# Mutating a minibinder against a SpoIIAA-like protein

The target, a SpoIIAA-like protein from Mariprofundus: MSIELEFKSNGVIIWHSGVVTGEDLILANKDVYSYKYDEGLLFQLADLSDVEDFDVSSNDMATLAAMDKQFIKGIKQFGCTVAPTDVLFGASRQWSAQAQKDGFDSHVVRSMDEAIAWFKSKGITVTLENKLDE

The starting binder, 83 residues long: SYKRPRNMKSPYSEEDFELLDVLFREMLANIDRVFEIADELKRRYGPSEEIDRAAMEIVEALIERQAAIMEILRERRERREAQ

Modelled complex:
Amino acid sequence: MSIELEFKSNGVIIWHSGVVTGEDLILANKDVYSYKYDEGLLFQLADLSDVEDFDVSSNDMATLAAMDKQFIKGIKQFGCTVAPTDVLFGASRQWSAQAQKDGFDSHVVRSMDEAIAWFKSKGITVTLENKLDE
Amino acid sequence: SYKRPRNMKSPYSEEDFELLDVLFREMLANIDRVFEIADELKRRYGPSEEIDRAAMEIVEALIERQAAIMEILRERRERREAQ
Repeated sequence: MSIELEFKSNGVIIWHSGVVTGEDLILANKDVYSYKYDEGLLFQLADLSDVEDFDVSSNDMATLAAMDKQFIKGIKQFGCTVAPTDVLFGASRQWSAQAQKDGFDSHVVRSMDEAIAWFKSKGITVTLENKLDE
Repeated sequence: SYKRPRNMKSPYSEEDFELLDVLFREMLANIDRVFEIADELKRRYGPSEEIDRAAMEIVEALIERQAAIMEILRERRERREAQ
């Protein structure tokens, strides 16, 4: 799978790997907004560390933006993308600028530790799950 | 046993949820067709802000209708997680 979702009571961590297609992103986005977050969807954390390539058209991006606009309205949410390489970082900055909404404060960093610190600065606790906590 | 502020448990079966999933995907296919038509018109006649705007308005309307489906599908996930 190119996308794995790790749901929390207050948000979601979205793990990307390999070749990520526009369809992958759209279907993952459906699942993100169909999940019931007991504390509300306060954060989205996208990790791109294992991405090899994006196969995403401008029409796919427009669909994703329209989905986000529909489902984020009226709620303050925080988004952060972990993009370790210069190529991923640049692409993520372009994406973040396009996804800026009234309810969506977003940021791009190069490591997971930076992302967690950024969310903490916004008052959002993000816990990395491991299988032994189950 | 009071667990929710409202009585939102739907009558839908698992098979009904699967039909709603199919409907959601068919609406995505319609969104793709809207963009394909818009792209074809722009390929034939050149760039057009009016075509771009019309396509996005249609897509936004379709996504707005999908929101009702997604709200119902959220209950499916709640049922699965309660197990």

The binder begins with a loop, followed by two helices that lie against a largely helical face of the target. Binder helix 1 meets target Ile26, Leu27, Lys30 and Asn59, while helix 2 reaches target Lys30 to Lys36 and Ala66 to Phe71. All structures and binding effects here are computed, and none is measured.

Each variant is made from the current lead and compared with it, beginning with the starting design. Mutations are always in the binder.

## Phe35→Met and Glu64→Asp

Predicted affinity decreases. In the lead, Phe35 on helix 1 rests against target Asn59, and Glu64 on helix 2 against target Gln70. Methionine gives up a flat ring and aspartate shortens the reach, but the variant has no reliable pose to show which matters. The starting design stays.

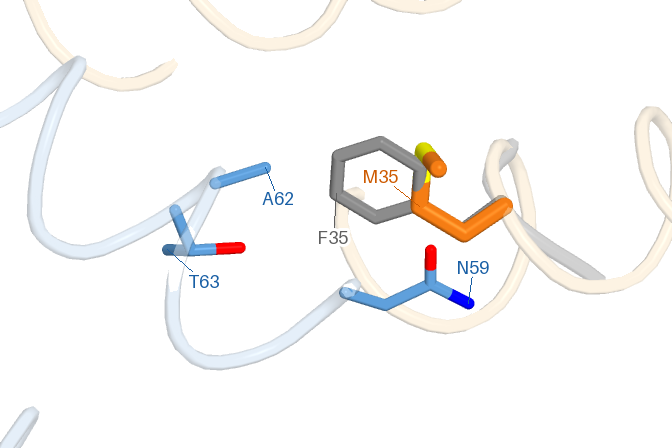
Phe35→Met, overlaid on the earlier pose near Asn59, Ala62 and Thr63, with the old side chain gray, the new one orange and target residues blue. These views use one predicted model apiece and draw its polar contacts as dashes; the text follows the consensus of the predictions, so the two can differ.

## Phe24→Leu and Leu28→Glu

This pair is expected to reduce affinity and is dropped. On helix 1, Phe24 lies against target Lys30 and Leu28 against target Ile26. The variant's placement is uncertain; a smaller side chain at 24 or a charge beside nonpolar Ile26 could each be responsible.

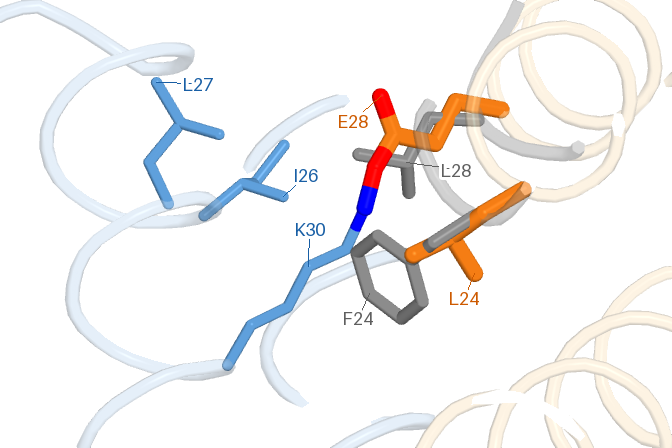
Leu28→Glu and Phe24→Leu near target Ile26, Leu27 and Lys30.

## Ala67→Pro

Predicted binding is weaker, so alanine stays. Ala67 sits within helix 2, against target Gln70 and Phe71. No dependable pose emerges with proline, which lacks the backbone NH a helix needs and may distort this contact surface.

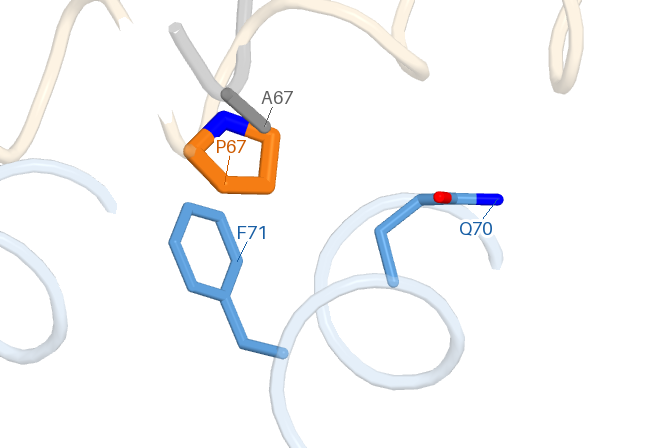
Ala67→Pro beside target Gln70 and Phe71.

## Met70→Arg

Arginine lowers predicted affinity and is not kept. Met70 on helix 2 nestles among target Lys30, Tyr33 and Phe71. The new contacts cannot be trusted, but a positive charge plausibly fits poorly between aromatic rings and a lysine.

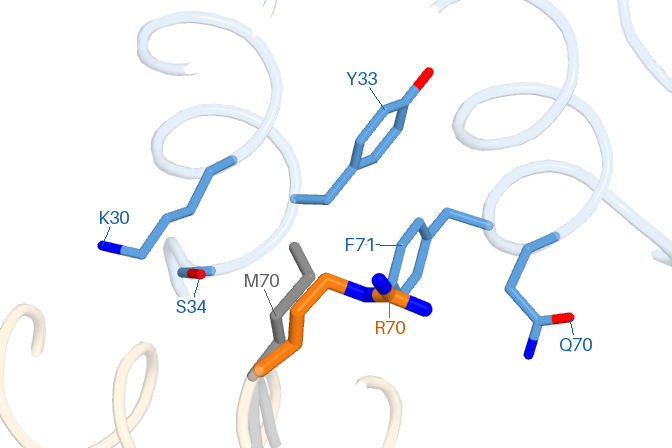
Met70→Arg, overlaid on the earlier pose near target Lys30, Tyr33 and Phe71.

## Arg25→Pro

Predicted affinity increases greatly, and this variant becomes the current lead. Arg25 on helix 1 touches target Leu27, whereas proline makes no lasting contact. The binder shifts, losing the hydrogen bond from Asp39 to target Asn59 and the packing of Met70 on target Lys30 and Tyr33. In exchange, its Ser1 forms backbone hydrogen bonds with target Ser2, and its Tyr2 meets target Ile3. The gain probably comes from this new arrangement, with the opening loop engaged.

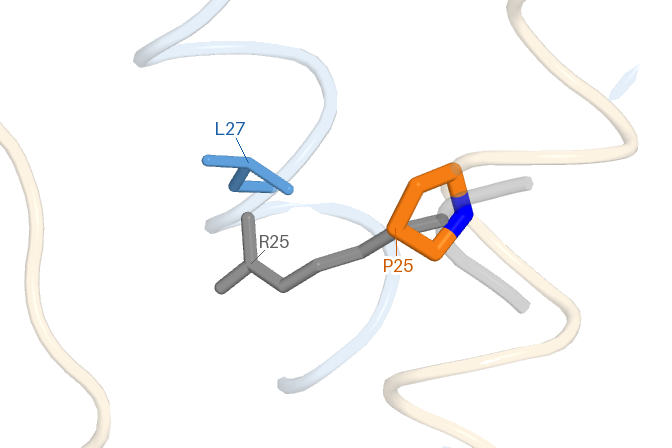
Arg25→Pro beside target Leu27.

## Pro5→Glu and Phe35→Tyr

Predicted binding is much weaker, and neither mutation is kept. Loop residue Pro5 grazes target Leu5, Phe7 and Asp31; glutamate grazes only Leu5. Tyr35 still meets target Asn59, but binder Lys9 and Phe17 lose packing on target Lys36 and Ser34. The loop may be disturbed, though the two effects cannot be separated.

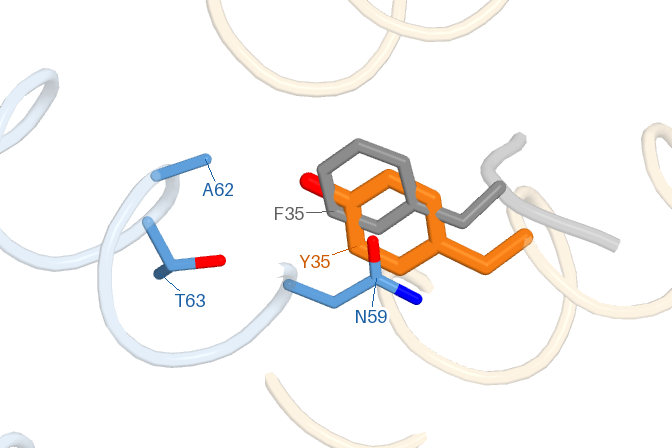
Phe35→Tyr near target Asn59, Ala62 and Thr63.

## Phe35→Gln

Glutamine is expected to reduce affinity sharply, so Phe35 stays. The variant cannot be placed with confidence. Although target Asn59 is polar, this single mutation suggests that a nonpolar ring serves better against it than a flexible amide.

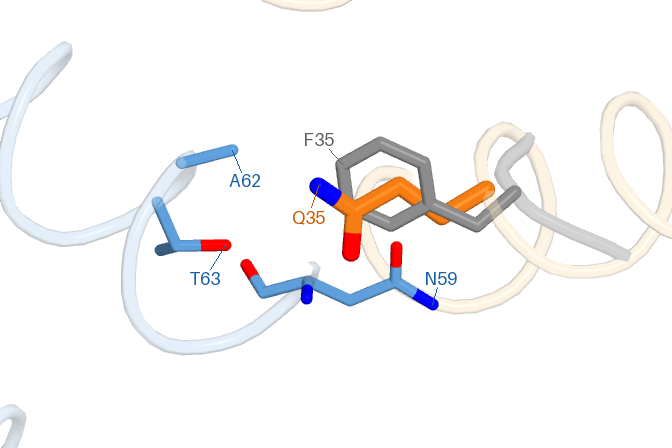
Phe35→Gln, overlaid on the earlier pose near target Asn59, Ala62 and Thr63.

## Tyr2→Val

Predicted affinity falls steeply, and the lead stands. Tyr2, in the loop, contacts target Ile3, Leu5, Asp24, Leu27, Ala28 and Asp31, with a backbone hydrogen bond to Asp24 and another hydrogen bond to Asp31. Valine has neither the broad ring nor the hydroxyl, which likely explains why no clear pose remains.

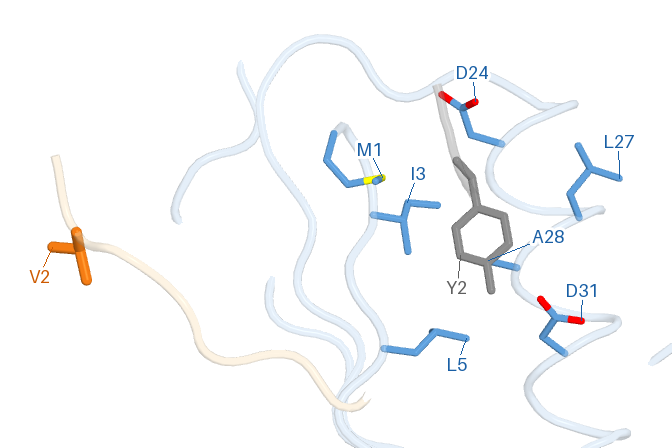
Tyr2→Val, overlaid on the earlier pose among target Ile3, Leu5, Asp24, Leu27 and Asp31.

## Met8→Arg and Phe24→Val

Predicted binding weakens greatly, and the pair is discarded. Met8 in the loop lies against target Phe7, Asp31, Ser34 and Tyr35, while Phe24 now covers target Ile26, Leu27, Lys30 and Met67. Adding charge to one patch or removing bulk from the other could account for the unresolved pose.

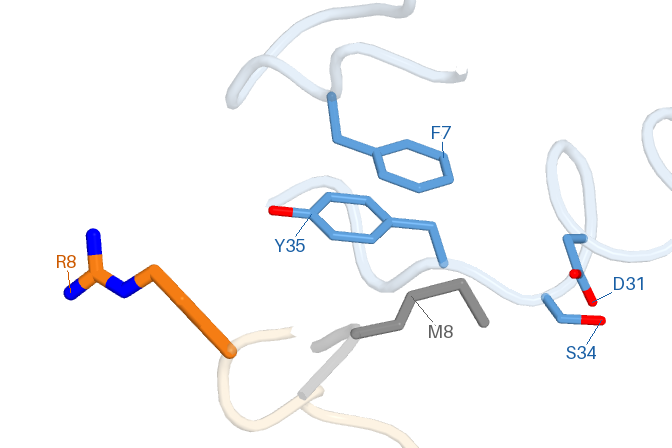
Met8→Arg, overlaid on the earlier pose near target Phe7, Asp31, Ser34 and Tyr35.

## Arg4→Ala

A large decrease in predicted affinity keeps arginine in place. Loop residue Arg4 forms a salt bridge with target Asp31, despite the like charge of target Lys30 nearby. Alanine cannot make that bridge, and the binder's position becomes uncertain, suggesting that the attraction outweighs the repulsion.

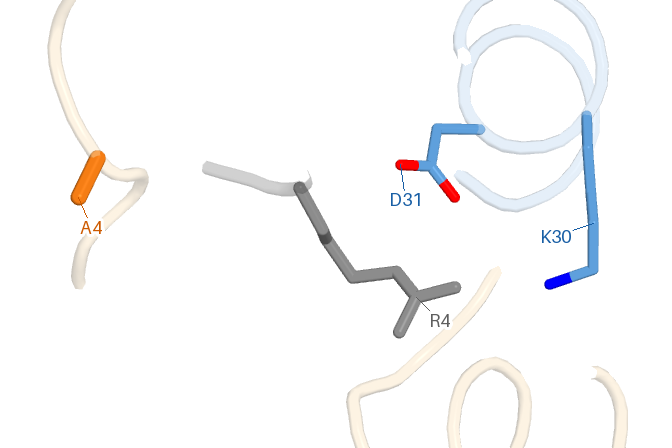
Arg4→Ala, overlaid on the earlier pose near target Lys30 and Asp31.

## Arg4→Lys and Lys9→Arg

These loop swaps are expected to reduce affinity greatly and are set aside. Position 4 exchanges its salt bridge with target Asp31 for packing on target Trp15. Lys9 packs against target Tyr35 and Lys36, bonds to the Lys36 backbone and pairs with target Asp38; Arg9 holds none of these. Preserving charge alone does not preserve the modelled contacts.

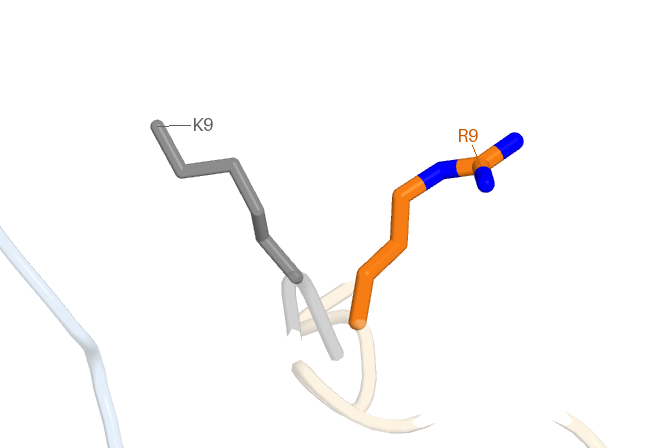
Lys9→Arg, with the old binder overlaid on the new pose and no target residue close enough to draw.

## Asp21→Pro and Phe24→His

Predicted affinity is far lower, leaving the lead unchanged. Proline removes the salt bridge from Asp21 to target Lys30 and may strain helix 1. Histidine puts a more polar ring where Phe24 meets target Ile26, Leu27 and Met67. Without a credible pose, either remains a possible cause.

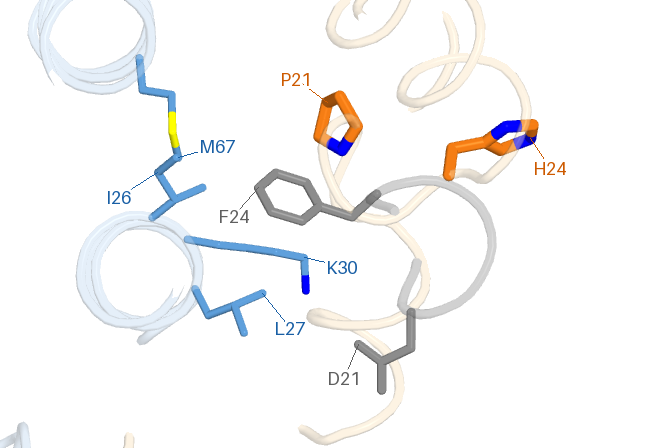
Phe24→His and Asp21→Pro, overlaid on the earlier pose near target Ile26, Leu27, Lys30 and Met67.

## Pro11→Leu and Asn30→Glu

Predicted binding is stronger, and both mutations enter the current lead. Loop residue Pro11 touches only target Lys36. Leucine keeps that contact, adds packing on target Ser34 and forms a backbone hydrogen bond with it, while binder Ser10 loses its own. Binder Lys3 also gains contact with target Met1, and Pro5 with target Leu5 and Phe7.

Position 30 on helix 1 has no steady target contact before or after. Leucine's backbone NH, absent in proline, is an appealing explanation, but it is not tested alone.

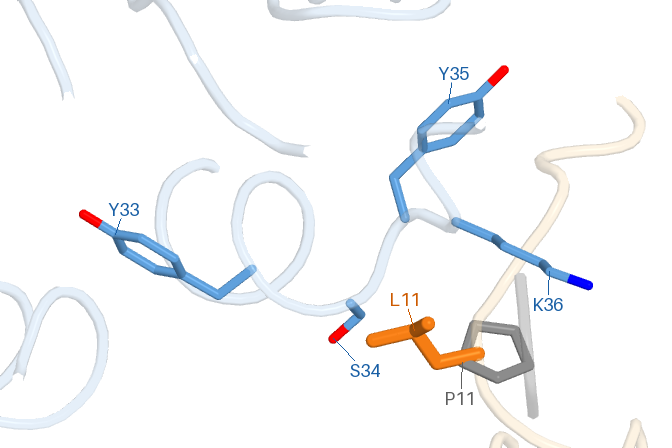
Pro11→Leu beside target Ser34 and Lys36.

## Ile63→Leu

Predicted affinity is essentially unchanged, so Ile63 stays. Both isomers pack from helix 2 onto target Ala66, Met67 and Gln70, suggesting that this patch accepts either shape. Binder Pro5 loses its contact with target Leu5 at no evident cost.

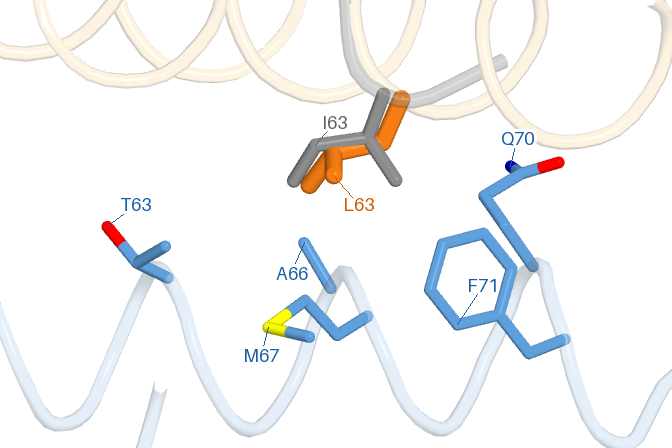
Ile63→Leu near target Ala66, Met67 and Gln70.

## Leu20→Gln and Met56→Trp

Predicted affinity drops substantially, and neither is retained. Leu20 on helix 1 only brushes target Lys30, and Met56 on helix 2 rests on target Ala62. The pose is unreliable; tryptophan may crowd the interface, or glutamine may disturb the binder's own packing.

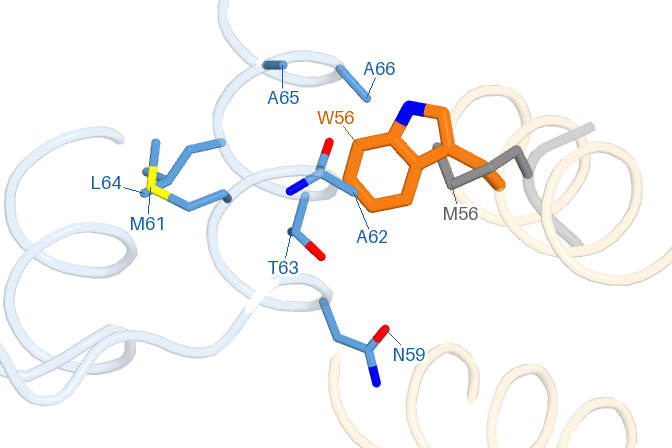
Met56→Trp, overlaid on the earlier pose near target Asn59, Ala62 and Ala66.

## Ser1→Glu and Lys9→Phe

This loop pair is expected to reduce affinity severely and is dropped. In the lead, Ser1 hydrogen-bonds to target Ser2, and Lys9 pairs with target Asp38. Phenylalanine cannot form that salt bridge, but with no trustworthy pose, the glutamate may share responsibility.

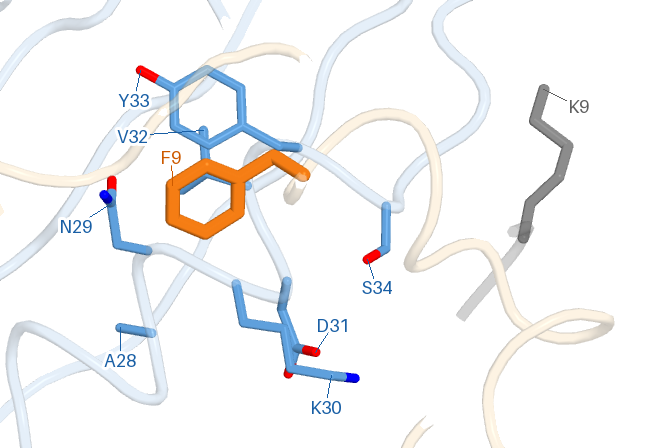
Lys9→Phe, overlaid on the earlier pose near target Lys30, Asp31, Tyr33 and Ser34.

## Arg6→Lys

Predicted binding stays about the same, and arginine remains. Neither side chain at this loop position holds a steady target contact, which probably explains the tolerance.

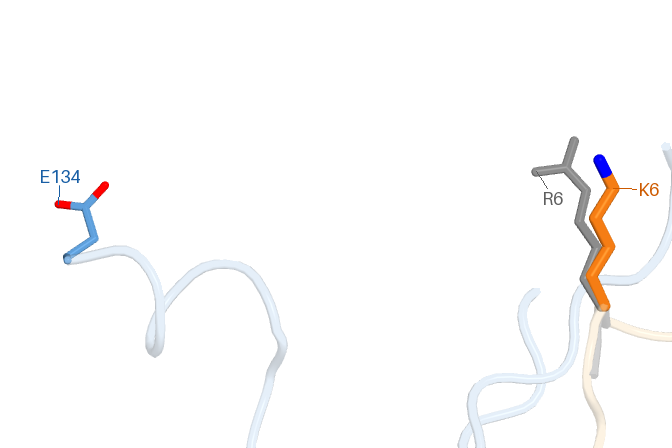
Arg6→Lys with target Glu134.

## Phe17→Met and Pro25→Arg

Together these helix 1 mutations are expected to enhance affinity, giving a new current lead. Met17 touches target Ser34, as phenylalanine does. The restored Arg25 packs on target Leu27 and now forms a salt bridge with target Glu23, which binder Leu28 also reaches. Binder Ser10 regains its hydrogen bond to target Ser34, although Lys3 and Pro5 lose packing and Asp21 approaches the like charge of target Asp31.

The new salt bridge may help, but neither mutation is isolated. The loop stays engaged, so in this background it does not need proline at 25.

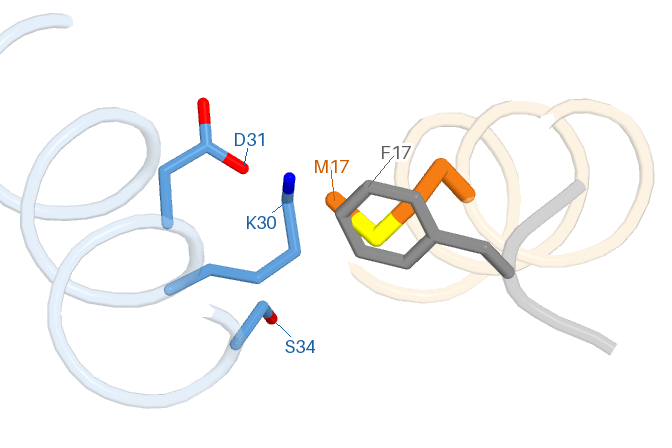
Phe17→Met near target Lys30, Asp31 and Ser34.

## Ser1→Asp and Leu11→Met

Predicted affinity barely moves, and the lead is retained. Met11 reproduces leucine's contacts with target Ser34 and Lys36, including the backbone hydrogen bond. Asp1 keeps one hydrogen bond to target Ser2 but loses the backbone-to-backbone one and sits near negatively charged target Asp24.

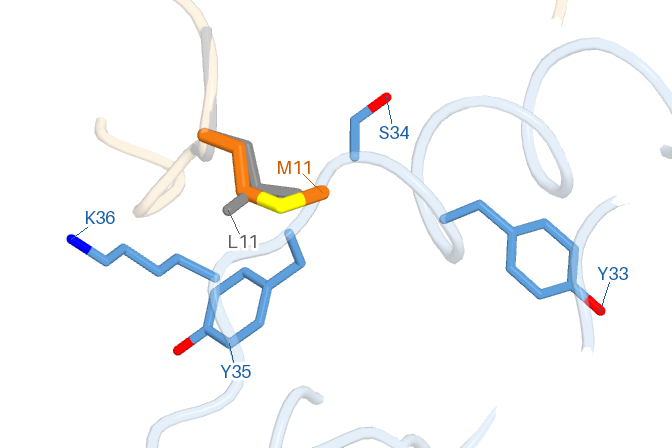
Leu11→Met beside target Ser34 and Lys36.

## The final design

The best design overall: SYKRPRNMKSLYSEEDMELLDVLFREMLAEIDRVFEIADELKRRYGPSEEIDRAAMEIVEALIERQAAIMEILRERRERREAQ

It carries Pro11→Leu, Phe17→Met and Asn30→Glu, with position 25 back to arginine. Its predicted binding is far stronger than the starting design's, and its interface is modelled with confidence.

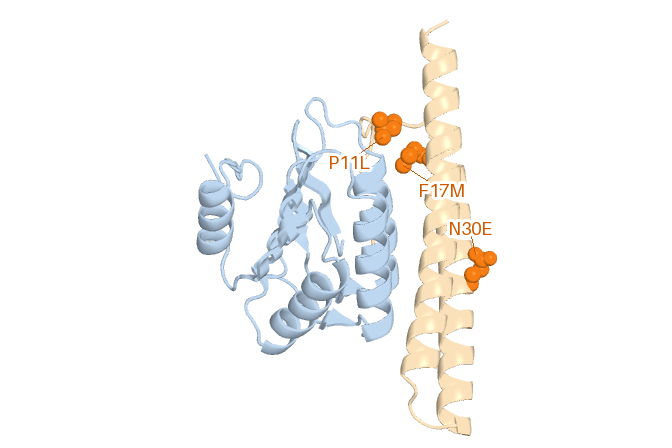
The final complex, with the target pale blue, the binder pale orange and side chains that differ from the start as orange spheres.

## What this target wants from a binder

The predictions favor a loop that runs along the target beside the two binder helices. Single mutations support a large aromatic at binder position 2, tyrosine here, and arginine at 4 facing target Asp31. Paired mutations suggest, less firmly, keeping Met8 against target Phe7 and Tyr35, Lys9 near target Asp38, and leucine or methionine at 11, bonded to the target Ser34 backbone.

On the helices, the predictions favor Phe35 against target Asn59, alanine at 67, methionine at 70, and isoleucine or leucine at 63. Phe24 and Leu28 over the target's Ile26 patch, and salt bridges from Asp21 to target Lys30 and Arg25 to target Glu23, also appear useful, though their evidence comes from paired mutations.

The predictions argue against shrinking the aromatic anchors, putting charged or polar side chains at nonpolar contacts, and placing proline at 67. Even swaps that preserve charge deserve caution where the loop makes salt bridges.